The target is a DUF222 domain-containing protein from Actinomycetes, and the binder is a 67-residue minibinder. Everything said here about structure or outcome is a model's prediction; none of it has been measured in an experiment.

The target sequence is: MAIVDLVDEVIRVEFPDDPAGVVAMVKDLITLRNAVEARLAAGAAIIDRLGVAKSLVSTTSKVLQANGAAPAAAARWLRIGTGLAGLDRTAGYFRDEFVSAEHVEAVIRGISHIGGRMVGVMSDDFRGQFERKLLGHAISGAPPAEIGRIARAMGNEVAGEEGGLPAAEDASLNTLDYVITGDGRLSGRFDVDAVTGEKMMSALDVWSRPRPQPDGSADARPPTQRRADALHQLLDCGGGGQGFVSAPKTEVMVTVPADHPDPASLRWMGRPRQQLRVMR

The starting binder sequence is: MTQAQRDRALYSRIEGAAIMVISTAYEIGLLAIEAAGSEKAREELERALDRLEREVERLESLFGELN

Backbone model:
């Protein structure tokens, strides 16, 4: 039976009028989508292995796009198809439509992450172990994002068993990324170890407490704005004078000098805004 | 590190160890289904049961460090 004959059958599908019937048919269509994506990922890997793109002075992803795939879909099928090398259980569950391409990609990335946390090359036995664990979560209903979180936690445990650090203690995993947006704002994200995080939270706590307005009314700023204002104050203290460390039984704490507990002269609130530029 | 920083790091390690225990339980479930038709899966199941025991012992050890 040719695949094109199945396309005609799908095109002719009509939804029933009842809600339960619609849900059942949508479930069948999702199952069909998962099965087709499994074959597309396998086909992408075969095309890549056979060197078809090299004979066309192109890439495998571009070959797939020339045959009607969207760029993101083509790249994804190729990543999955090549990433399934050595993951026969995952490939089997994907082919048999038990899991989606999204779940499979999370499993592949999860195993790669765990391997990166190990000192040496991941053995076949360890790869099989982590494959079974992540697949077990997937078939039990874990969404792809949860599979990713679980894999990171497993990586932390593996690193700890090999004499490495858990992620909470591993400063080599710290990141701080930022850009200047078109509006001239600094926008970014960070992800840091527990010690760096505690230092930052302790320093910001000094300045982020709610404070009465000059007319005596309650502080109207939400917590997120108070923390942003506190960051400004912290940078002013460090950039324009001596930072203060006040430790109620700790060795690292930054506080406001006693002569500036809640001044209306706080630079953030009374200072003209300045554009901060970060070169990439 | 402060004591609070050490405690937070320890709770993070406890979370990781607990996730490993839970994940091995799911692995065991998957292997139990496969074991009816696969001798390799039966062998892997036996090893997974042994690993679960060690993983529980590690979790208990980490809890002991809180005291």
């Amino acid at each position: 039976m040719a695949i094109v004959d199945l396309v005609d059958e799908v095109i002719r599908v009509e939804f029933p009028d009842d809600p339960a019937g619609v849900v059942a048919m949508v479930k069948d269509l999702i199952t069909l989508r998962n099965a087709v994506e499994a074959r597309l990922a396998a086909g992408a890997a075969i095309i890549d292995r056979l060197g078809v793109a090299k004979s066309l002075v192109s890439t495998t992803s571009k070959v797939l796009q020339a045959n009607g795939a969207a760029p993101a879909a083509a790249a994804r099928w190729l990543r999955i198809g090549t990433g399934l090398a050595g993951l026969d259980r995952t490939a089997g569950y994907f082919r048999d439509e038990f899991v989606s391409a999204e779940h499979v990609e999370a499993v592949i990335r999860g195993i790669s992450h765990i391997g990166g946390r190990m000192v040496g090359v991941m053995s076949d036995d360890f790869r099989g172990q982590f494959e079974r664990k992540l697949l077990g979560h997937a078939i039990s209903g874990a969404p792809p994002a949860e599979i990713g979180r679980i894999a990171r936690a497993m990586g932390n445990e593996v690193a700890g068993e090999e004499g490495g650090l858990p992620a909470a203690e591993d400063a080599s995993l710290n990141t701080l990324d930022y850009v200047i947006t078109g509006d001239g704002r600094l926008s970014g994200r960070f992800d840091v170890d527990a010690v760096t995080g505690e230092k930052m939270m302790s320093a910001l706590d000094v300045w982020s407490r709610p404070r009465p307005q000059p007319d005596g009314s309650a502080d109207a700023r939400p917590p997120t704005q108070r923390r942003a204002d506190a960051l400004h104050q912290l940078l002013d203290c460090g950039g324009g004078g001596q930072g203060f460390v006040s430790a109620p039984k700790t060795e690292v704490m930054v506080t406001v000098p006693a002569d500036h507990p809640d001044p209306a002269s706080l630079r953030w609130m009374g200072r003209p805004r300045q554009q901060l530029r970060v070169m990439r | 590190m402060t004591q609070a920083q050490r405690d937070r790091a320890l709770y993070s390690r406890i979370e990781g160890a607990a996730i490993m225990v839970i994940s091995t339980a799911y692995e065991i479930g998957l292997l139990a289904i496969e074991a009816a038709g696969s001798e390799k899966a039966r062998e892997e199941l036996e090893r997974a049961l042994d690993r679960l025991e060690r993983e529980v012992e590690r979790l208990e050890s980490l809890f002991g460090e809180l005291n």

In the modelled complex, the binder lays two helices against a helical surface of the target. The first carries most of the contact. Its Ile19 rests on target Ile150 and Ala153, Met20 on Lys133, Met154 and Glu157, Tyr26 on Gly136, His137 and Ser140, and Leu30 on Tyr93 and Leu135. Polar contacts surround this strip: binder Glu15 pairs with target Arg149, Glu27 with Arg132, and Glu34 with Arg89, while Ser23 and Thr24 hydrogen-bond to His137 and Lys133. The second helix adds mostly charge, with Glu44 facing Arg89 and Arg132, Glu55 facing Lys133, and Arg58 facing Glu157. Arg51 lies against target Gln129, though close to the like-charged Arg132 and Lys133.

The first candidate combines G16N, I22L and E65Q. Gly16 only grazes target Ala153 and Glu157, Ile22 makes slight contact with His137, and Glu65 has no lasting contact. The model says that the three replacements together strengthen the interface with the target, and the candidate becomes the incumbent. Asn16 now lies against target Asn156 and Glu157, and Leu22 rests more firmly on His137. A plausible reason is that a polar side chain fills space glycine leaves empty, but the trial does not separate the three.

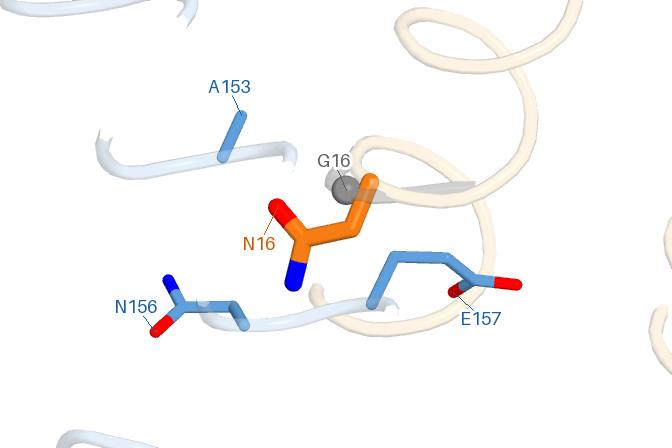
Close-up of G16N, with the old side chain in gray, the new one in orange and target residues Ala153, Asn156 and Glu157 in blue. Each close-up shows one of several predicted models, with close polar atoms joined by dashes; the text follows the consensus of the predictions, so the two can differ.

The next candidate carries I19T, T24W and R51Q. In the incumbent, Ile19 covers target Ile150 and Ala153, Thr24 hydrogen-bonds to Lys133, and Arg51 lies on Gln129. With these replacements, the binder is predicted to show a large loss in affinity relative to the incumbent, which is retained. Thr19 keeps only Ile150, Trp24 stacks against Lys133 without the hydrogen bond, and Gln51 has no steady partner. The whole pose shifts, and Met20 leaves Lys133. The smaller, more polar Thr19 probably gives up some apolar contact, though its share of the loss is unknown.

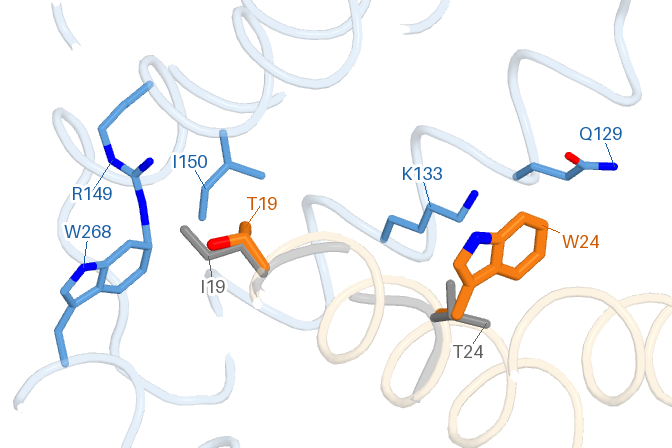
Close-up of I19T and T24W, the old binder laid onto the new pose, with target residues Gln129, Lys133, Arg149, Ile150 and Trp268.

E15L, L22I and R58E come together in the following candidate. Glu15 now only brushes target Arg149, Leu22 rests on His137, and Arg58 forms salt bridges with Glu157 and Glu161. The modelled binder likely binds much more loosely, so the incumbent stands. Leu15 and Glu58 find no steady contact, Ile22 merely grazes His137, and the pose moves. Reversing the charge at position 58 sets acid against acid, which probably contributes to the loss.

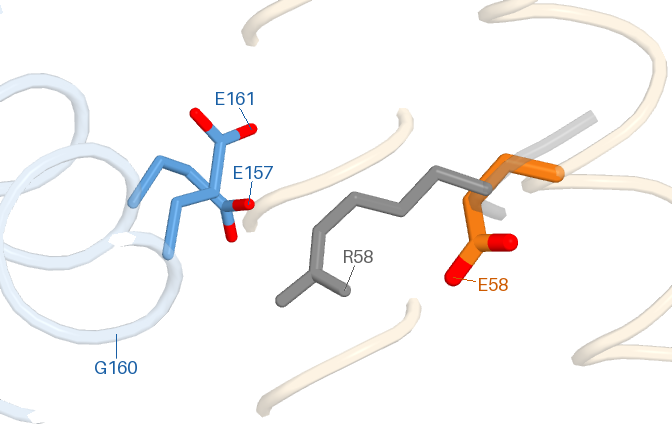
Close-up of R58E, with target residues Glu157, Gly160 and Glu161.

A9L, N16Q and L31P form the next set. Ala9 touches nothing on the target, Asn16 lies against Asn156 and Glu157, and Leu31 covers Arg132. When the three are modelled together, the complex is strongly destabilized, and the incumbent is kept. The prediction settles on no reliable placement, so the new contacts cannot be read. Proline is a poor fit within a helix and may well disturb the first one, but the other two replacements are not cleared.

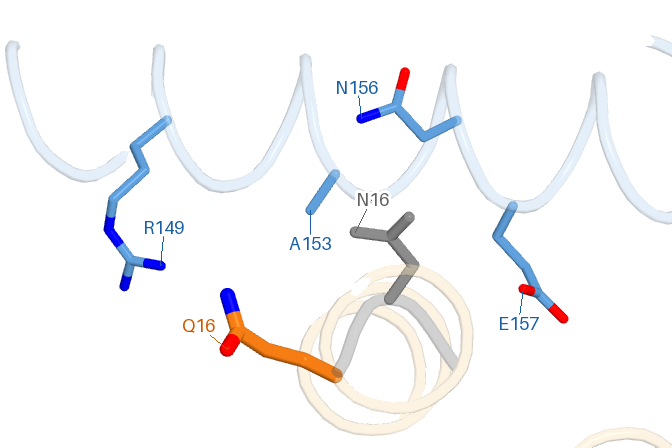
Close-up of N16Q, the variant laid onto the earlier design's pose, with target residues Arg149, Ala153, Asn156 and Glu157.

The candidate after that has S23E, E27M and R51Q. Ser23 sits on target Lys133 and hydrogen-bonds to His137, Glu27 forms salt bridges with Arg132 and Lys133, and Arg51 rests on Gln129. The model says this combination greatly weakens the interface with the target; the incumbent remains. Again the binder has no dependable pose. Methionine cannot replace the negative charge that Glu27 offers two basic residues, a likely part of the problem.

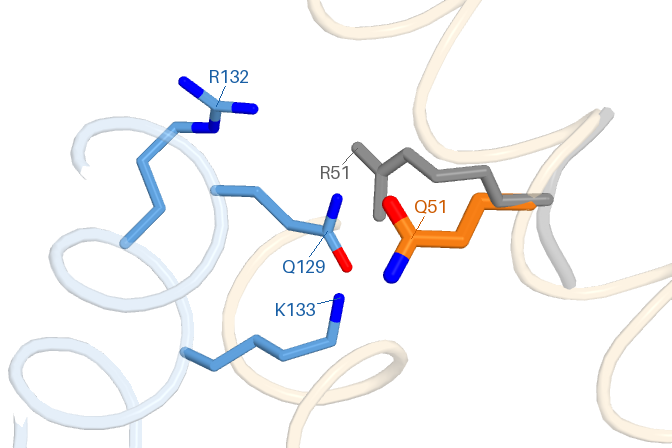
Close-up of R51Q, the variant laid onto the earlier design's pose, with target residues Gln129, Arg132 and Lys133.

A25G is tested alone. Ala25, on the first helix, has no steady contact with the target. After this replacement, the binder is predicted to show a gain in affinity over the incumbent, whose place it takes. Gly25 has no steady contact either, and nothing else at the interface changes noticeably. The contacts therefore do not explain the gain.

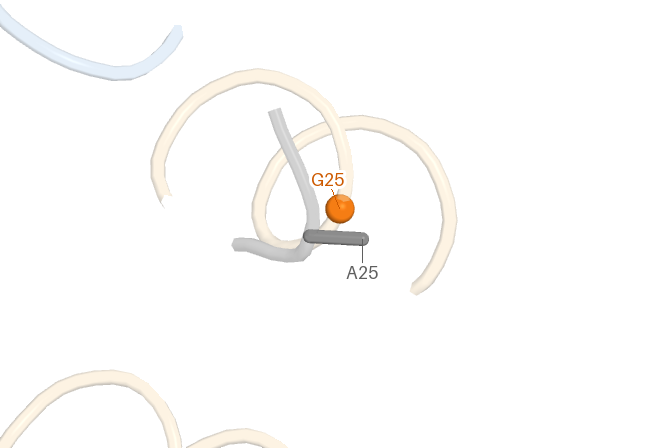
Close-up of A25G, where no target residue is close enough to be drawn.

Two phenylalanines enter next, as L22F and L30F. Leu22 rests on target His137, and Leu30 nestles among Tyr93, Leu135, Gly136 and Ile139. The resulting binder likely binds more loosely, by the model's estimate, and the incumbent is retained. Phe22 loses its steady contact, whereas Phe30 keeps its neighbors and adds Arg132. Elsewhere, Glu34 drops its hydrogen bond to Tyr93 and Glu44 its salt bridge with Arg89. The bulkier rings may disturb the polar contacts around them, though either could be responsible.

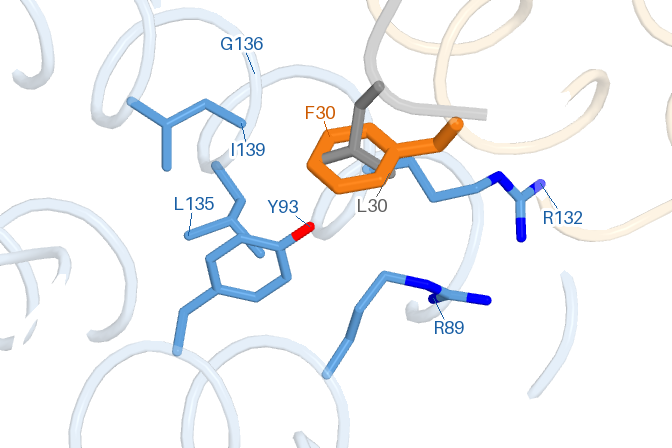
Close-up of L30F, with target residues Arg89, Tyr93, Arg132, Leu135, Gly136 and Ile139.

L22Q, E27K and R51G follow. Leu22 contacts target His137, Glu27 pairs with Arg132 and also lies on Lys133, and Arg51 covers Gln129. When these replacements are modelled, the complex with the target is severely destabilized, leaving the incumbent in place. No trustworthy pose emerges. Lys27 would bring positive charge toward Arg132 and Lys133, so repulsion is a reasonable suspect among the three changes.

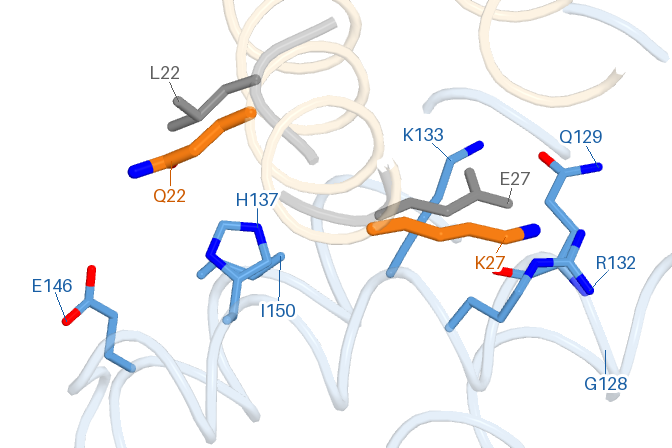
Close-up of E27K and L22Q, the variant laid onto the earlier design's pose, with target residues Gly128, Gln129, Arg132, Lys133, His137, Glu146 and Ile150.

L49I is another single replacement, on the second helix, where Leu49 has no steady contact with the target. The model says it leaves the interface intact: predicted binding is about the same, and the incumbent is not replaced. Ile49 also stays clear of the target. Exchanging one apolar side chain for another of equal size away from the interface plausibly matters little.

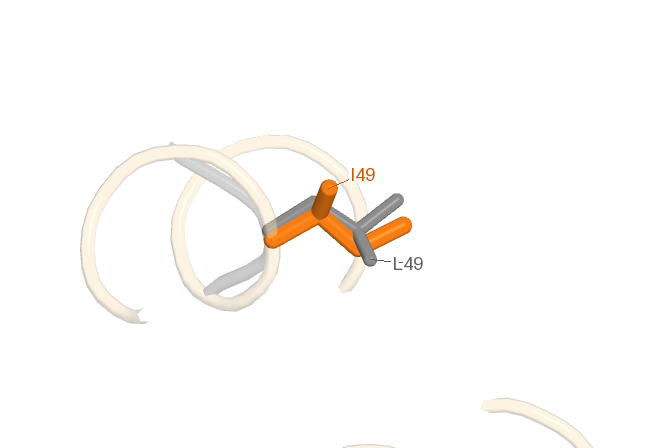
Close-up of L49I, the old binder laid onto the new pose, where no target residue is close enough to be drawn.

Y26W, E34K and E55D are then combined. Tyr26 lies over target Gly136, His137 and Ser140; Glu34 pairs with Arg89 and hydrogen-bonds to Tyr93; Glu55 pairs with Lys133. With all three replaced, the binder is predicted to suffer a large loss in affinity relative to the incumbent, which carries on. The model finds no firm placement. Lys34 would meet Arg89 with like charge, a probable contributor, but the effects of Trp26 and Asp55 cannot be separated from it.

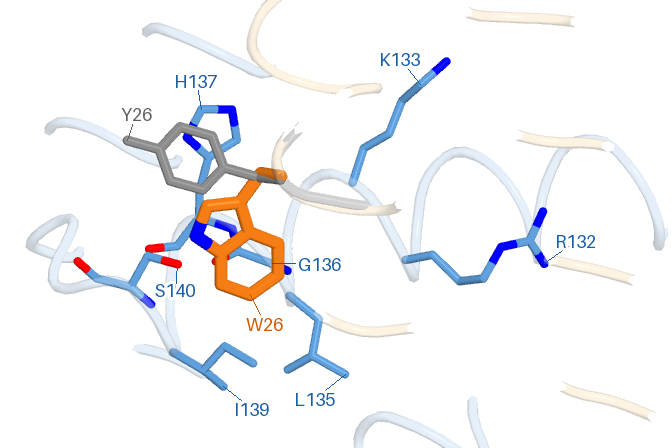
Close-up of Y26W, the variant laid onto the earlier design's pose, with target residues Arg132, Lys133, Leu135, Gly136, His137, Ile139 and Ser140.

E27L and E55Q both remove an acid. Glu27 forms a salt bridge with target Arg132, and Glu55 forms one with Lys133. This binder likely binds far more loosely, according to the prediction, and the incumbent holds. Once more there is no reliable pose to read. Both replacements are uncharged, so the basic patch on the target probably loses part of its counterweight.

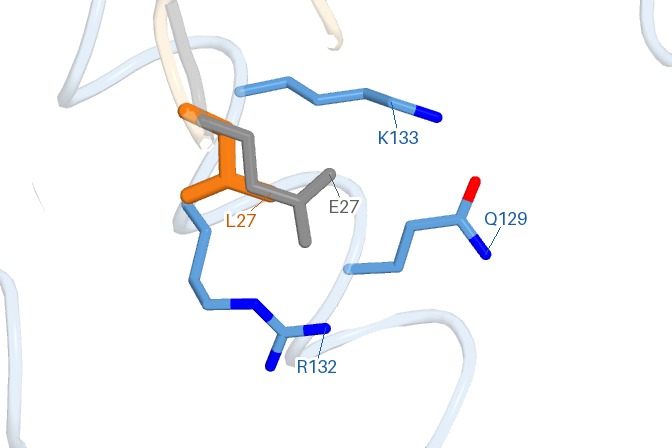
Close-up of E27L, the variant laid onto the earlier design's pose, with target residues Gln129, Arg132 and Lys133.

The next candidate has N16Y, A17R and R51Y. Asn16 lies on target Asn156 and Glu157, Ala17 skims Glu157, and Arg51 rests on Gln129. When the trio is modelled, the complex is heavily destabilized, and the incumbent stays. Arg17 does gain a salt bridge with Glu157, but Tyr16 and Tyr51 make only slight contacts, with Asn156 and Lys133. The pose shifts, and Met20 leaves Lys133. The bulk of the tyrosines may help displace the helices; the new salt bridge does not compensate.

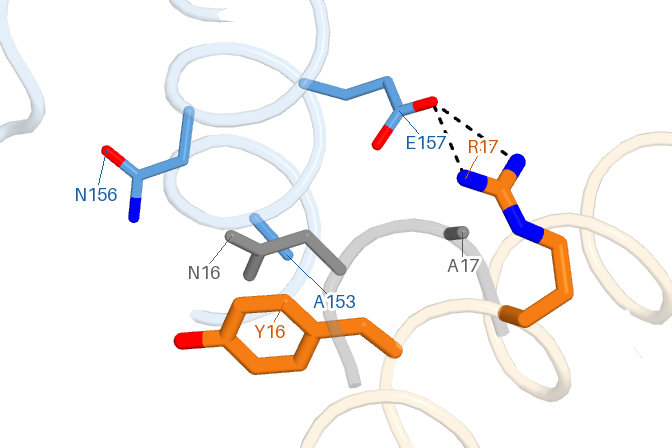
Close-up of N16Y and A17R, with target residues Ala153, Asn156 and Glu157.

L31I and E34D are milder changes. Leu31 covers target Arg132, while Glu34 pairs with Arg89 and hydrogen-bonds to Tyr93. The model says the pair weakens the interface with the target, and the incumbent is kept. Yet Ile31 still covers Arg132, and Asp34 retains both polar contacts. The losses lie on the second helix, where Glu44 no longer rests against Arg132 and Arg58 lets go of Glu161. Why these follow is not clear from the contacts.

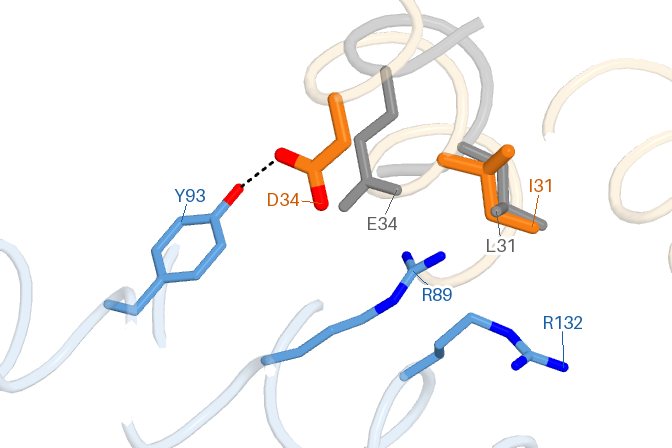
Close-up of E34D and L31I, the old binder laid onto the new pose, with target residues Arg89, Tyr93 and Arg132.

S23Q, Y26Q and L30D all fall on the contact face of the first helix. Ser23 hydrogen-bonds to target His137, Tyr26 covers Gly136, His137 and Ser140, and Leu30 sits among Tyr93, Leu135, Gly136 and Ile139. After these replacements, the binder is predicted to show a severe loss in affinity relative to the incumbent, which survives. No dependable pose results. Placing a charged aspartate in Leu30's largely apolar surroundings is likely costly, as is losing Tyr26's aromatic ring.

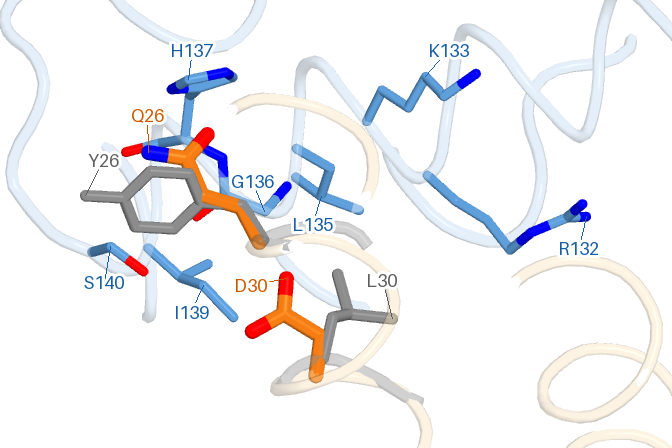
Close-up of L30D and Y26Q, the variant laid onto the earlier design's pose, with target residues Arg132, Lys133, Leu135, Gly136, His137, Ile139 and Ser140.

Y11R and G29Q change two positions on the first helix that have no steady contact with the target. The modelled binder likely binds tighter, and it becomes the incumbent. Arg11 still touches nothing steadily, but Gln29 hydrogen-bonds to target Ser140. Asn16 and Arg58 meanwhile loosen from Glu157 and Glu161 respectively. The new hydrogen bond is a reasonable source of the gain, although Arg11 cannot be excluded.

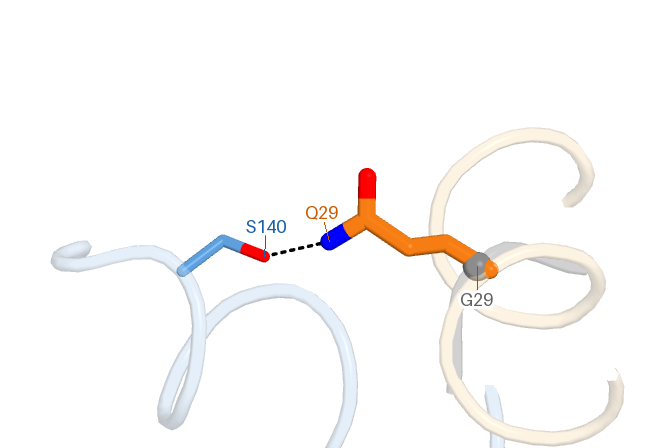
Close-up of G29Q, with target residue Ser140.

A17V and E34D are tried on this new incumbent. Ala17 grazes target Glu157, and Glu34 holds Arg89 and Tyr93. When both are modelled, the complex is greatly destabilized, so the incumbent remains. Val17 rests on Glu157, and Asp34 keeps Arg89 but loses Tyr93. The hydrogen bonds from Thr24 to Lys133 and from Gln29 to Ser140 also vanish. Aspartate's shorter side chain may hold this site less securely, but Val17 could equally be at fault.

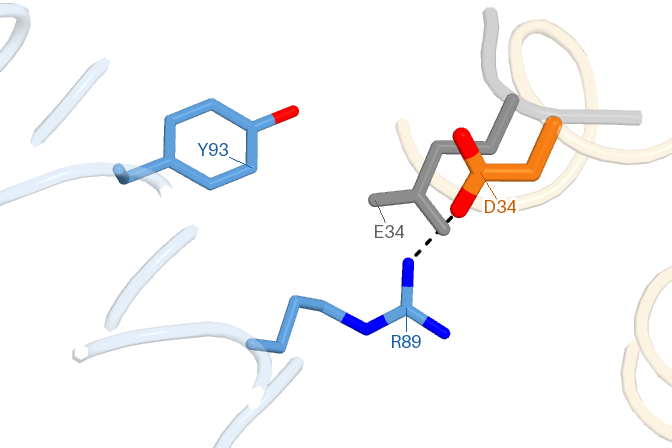
Close-up of E34D, with target residues Arg89 and Tyr93.

Y26N and E44M are then combined. Tyr26 covers target Gly136, His137 and Ser140, and Glu44 pairs with Arg89 and Arg132. This candidate likely binds much more loosely, on the model's reckoning, and does not displace the incumbent. Asn26 forms hydrogen bonds with His137 and Ser140 but covers only Gly136; Met44 still lies on Arg132 without a salt bridge. Gln29 also loses Ser140. The lost ring and the lost charge are both plausible causes.

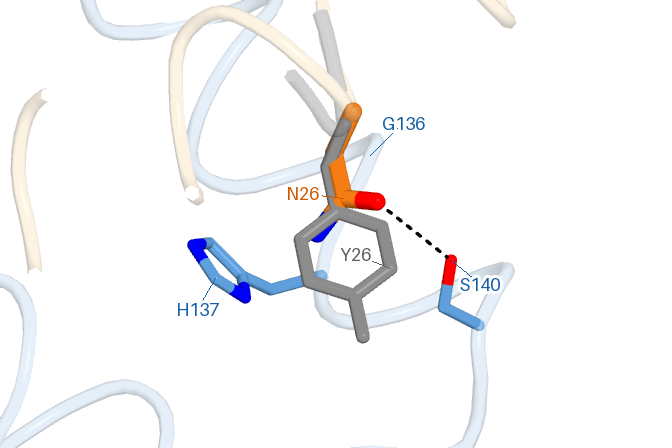
Close-up of Y26N, with target residues Gly136, His137 and Ser140.

The best design overall is therefore the candidate that brought in Y11R and G29Q, which also carries G16N, I22L, A25G and E65Q. It is predicted to be far better than the starting design.

The final binder sequence is: MTQAQRDRALRSRIENAAIMVLSTGYEIQLLAIEAAGSEKAREELERALDRLEREVERLESLFGQLN

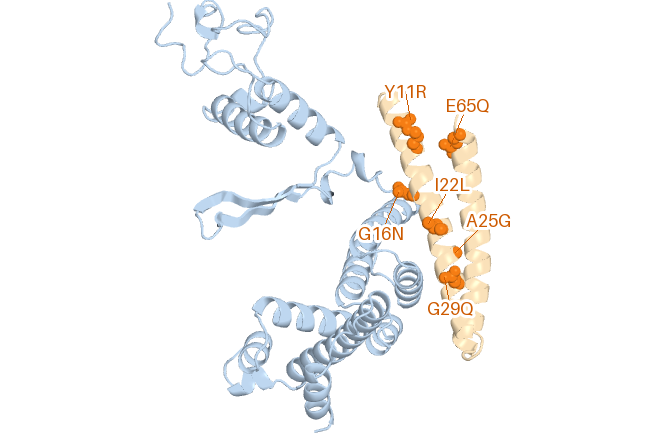
The whole final complex, with the target in pale blue, the binder in pale orange and the side chains that differ from the start as orange spheres.

What this target appears to want, as far as the predictions show, is a first helix with an apolar strip bordered by well-placed polar groups. They favor isoleucine at 19, leucine at 22 and 30, and tyrosine at 26, where tryptophan, glutamine and asparagine all appear in much weaker candidates. They also favor small hydrogen-bonding residues at 23 and 24, asparagine at 16 and glutamine at 29. Around the target's Arg89, Arg132 and Lys133, they favor glutamate at 27, 34, 44 and 55; even aspartate at 34 accompanies a loss both times. Arg58 suits the acidic Glu157. Arg51 is best left alone despite its basic neighbors, since every candidate that replaces it fares far worse. The patterns to avoid are reversed charge at these paired sites, polar or charged groups in the apolar strip, and proline within the helix. Most of these lessons rest on replacements made together, so they remain tentative. Only A25G and L49I were isolated: the first is favored for reasons the contacts do not reveal, and the second makes little difference.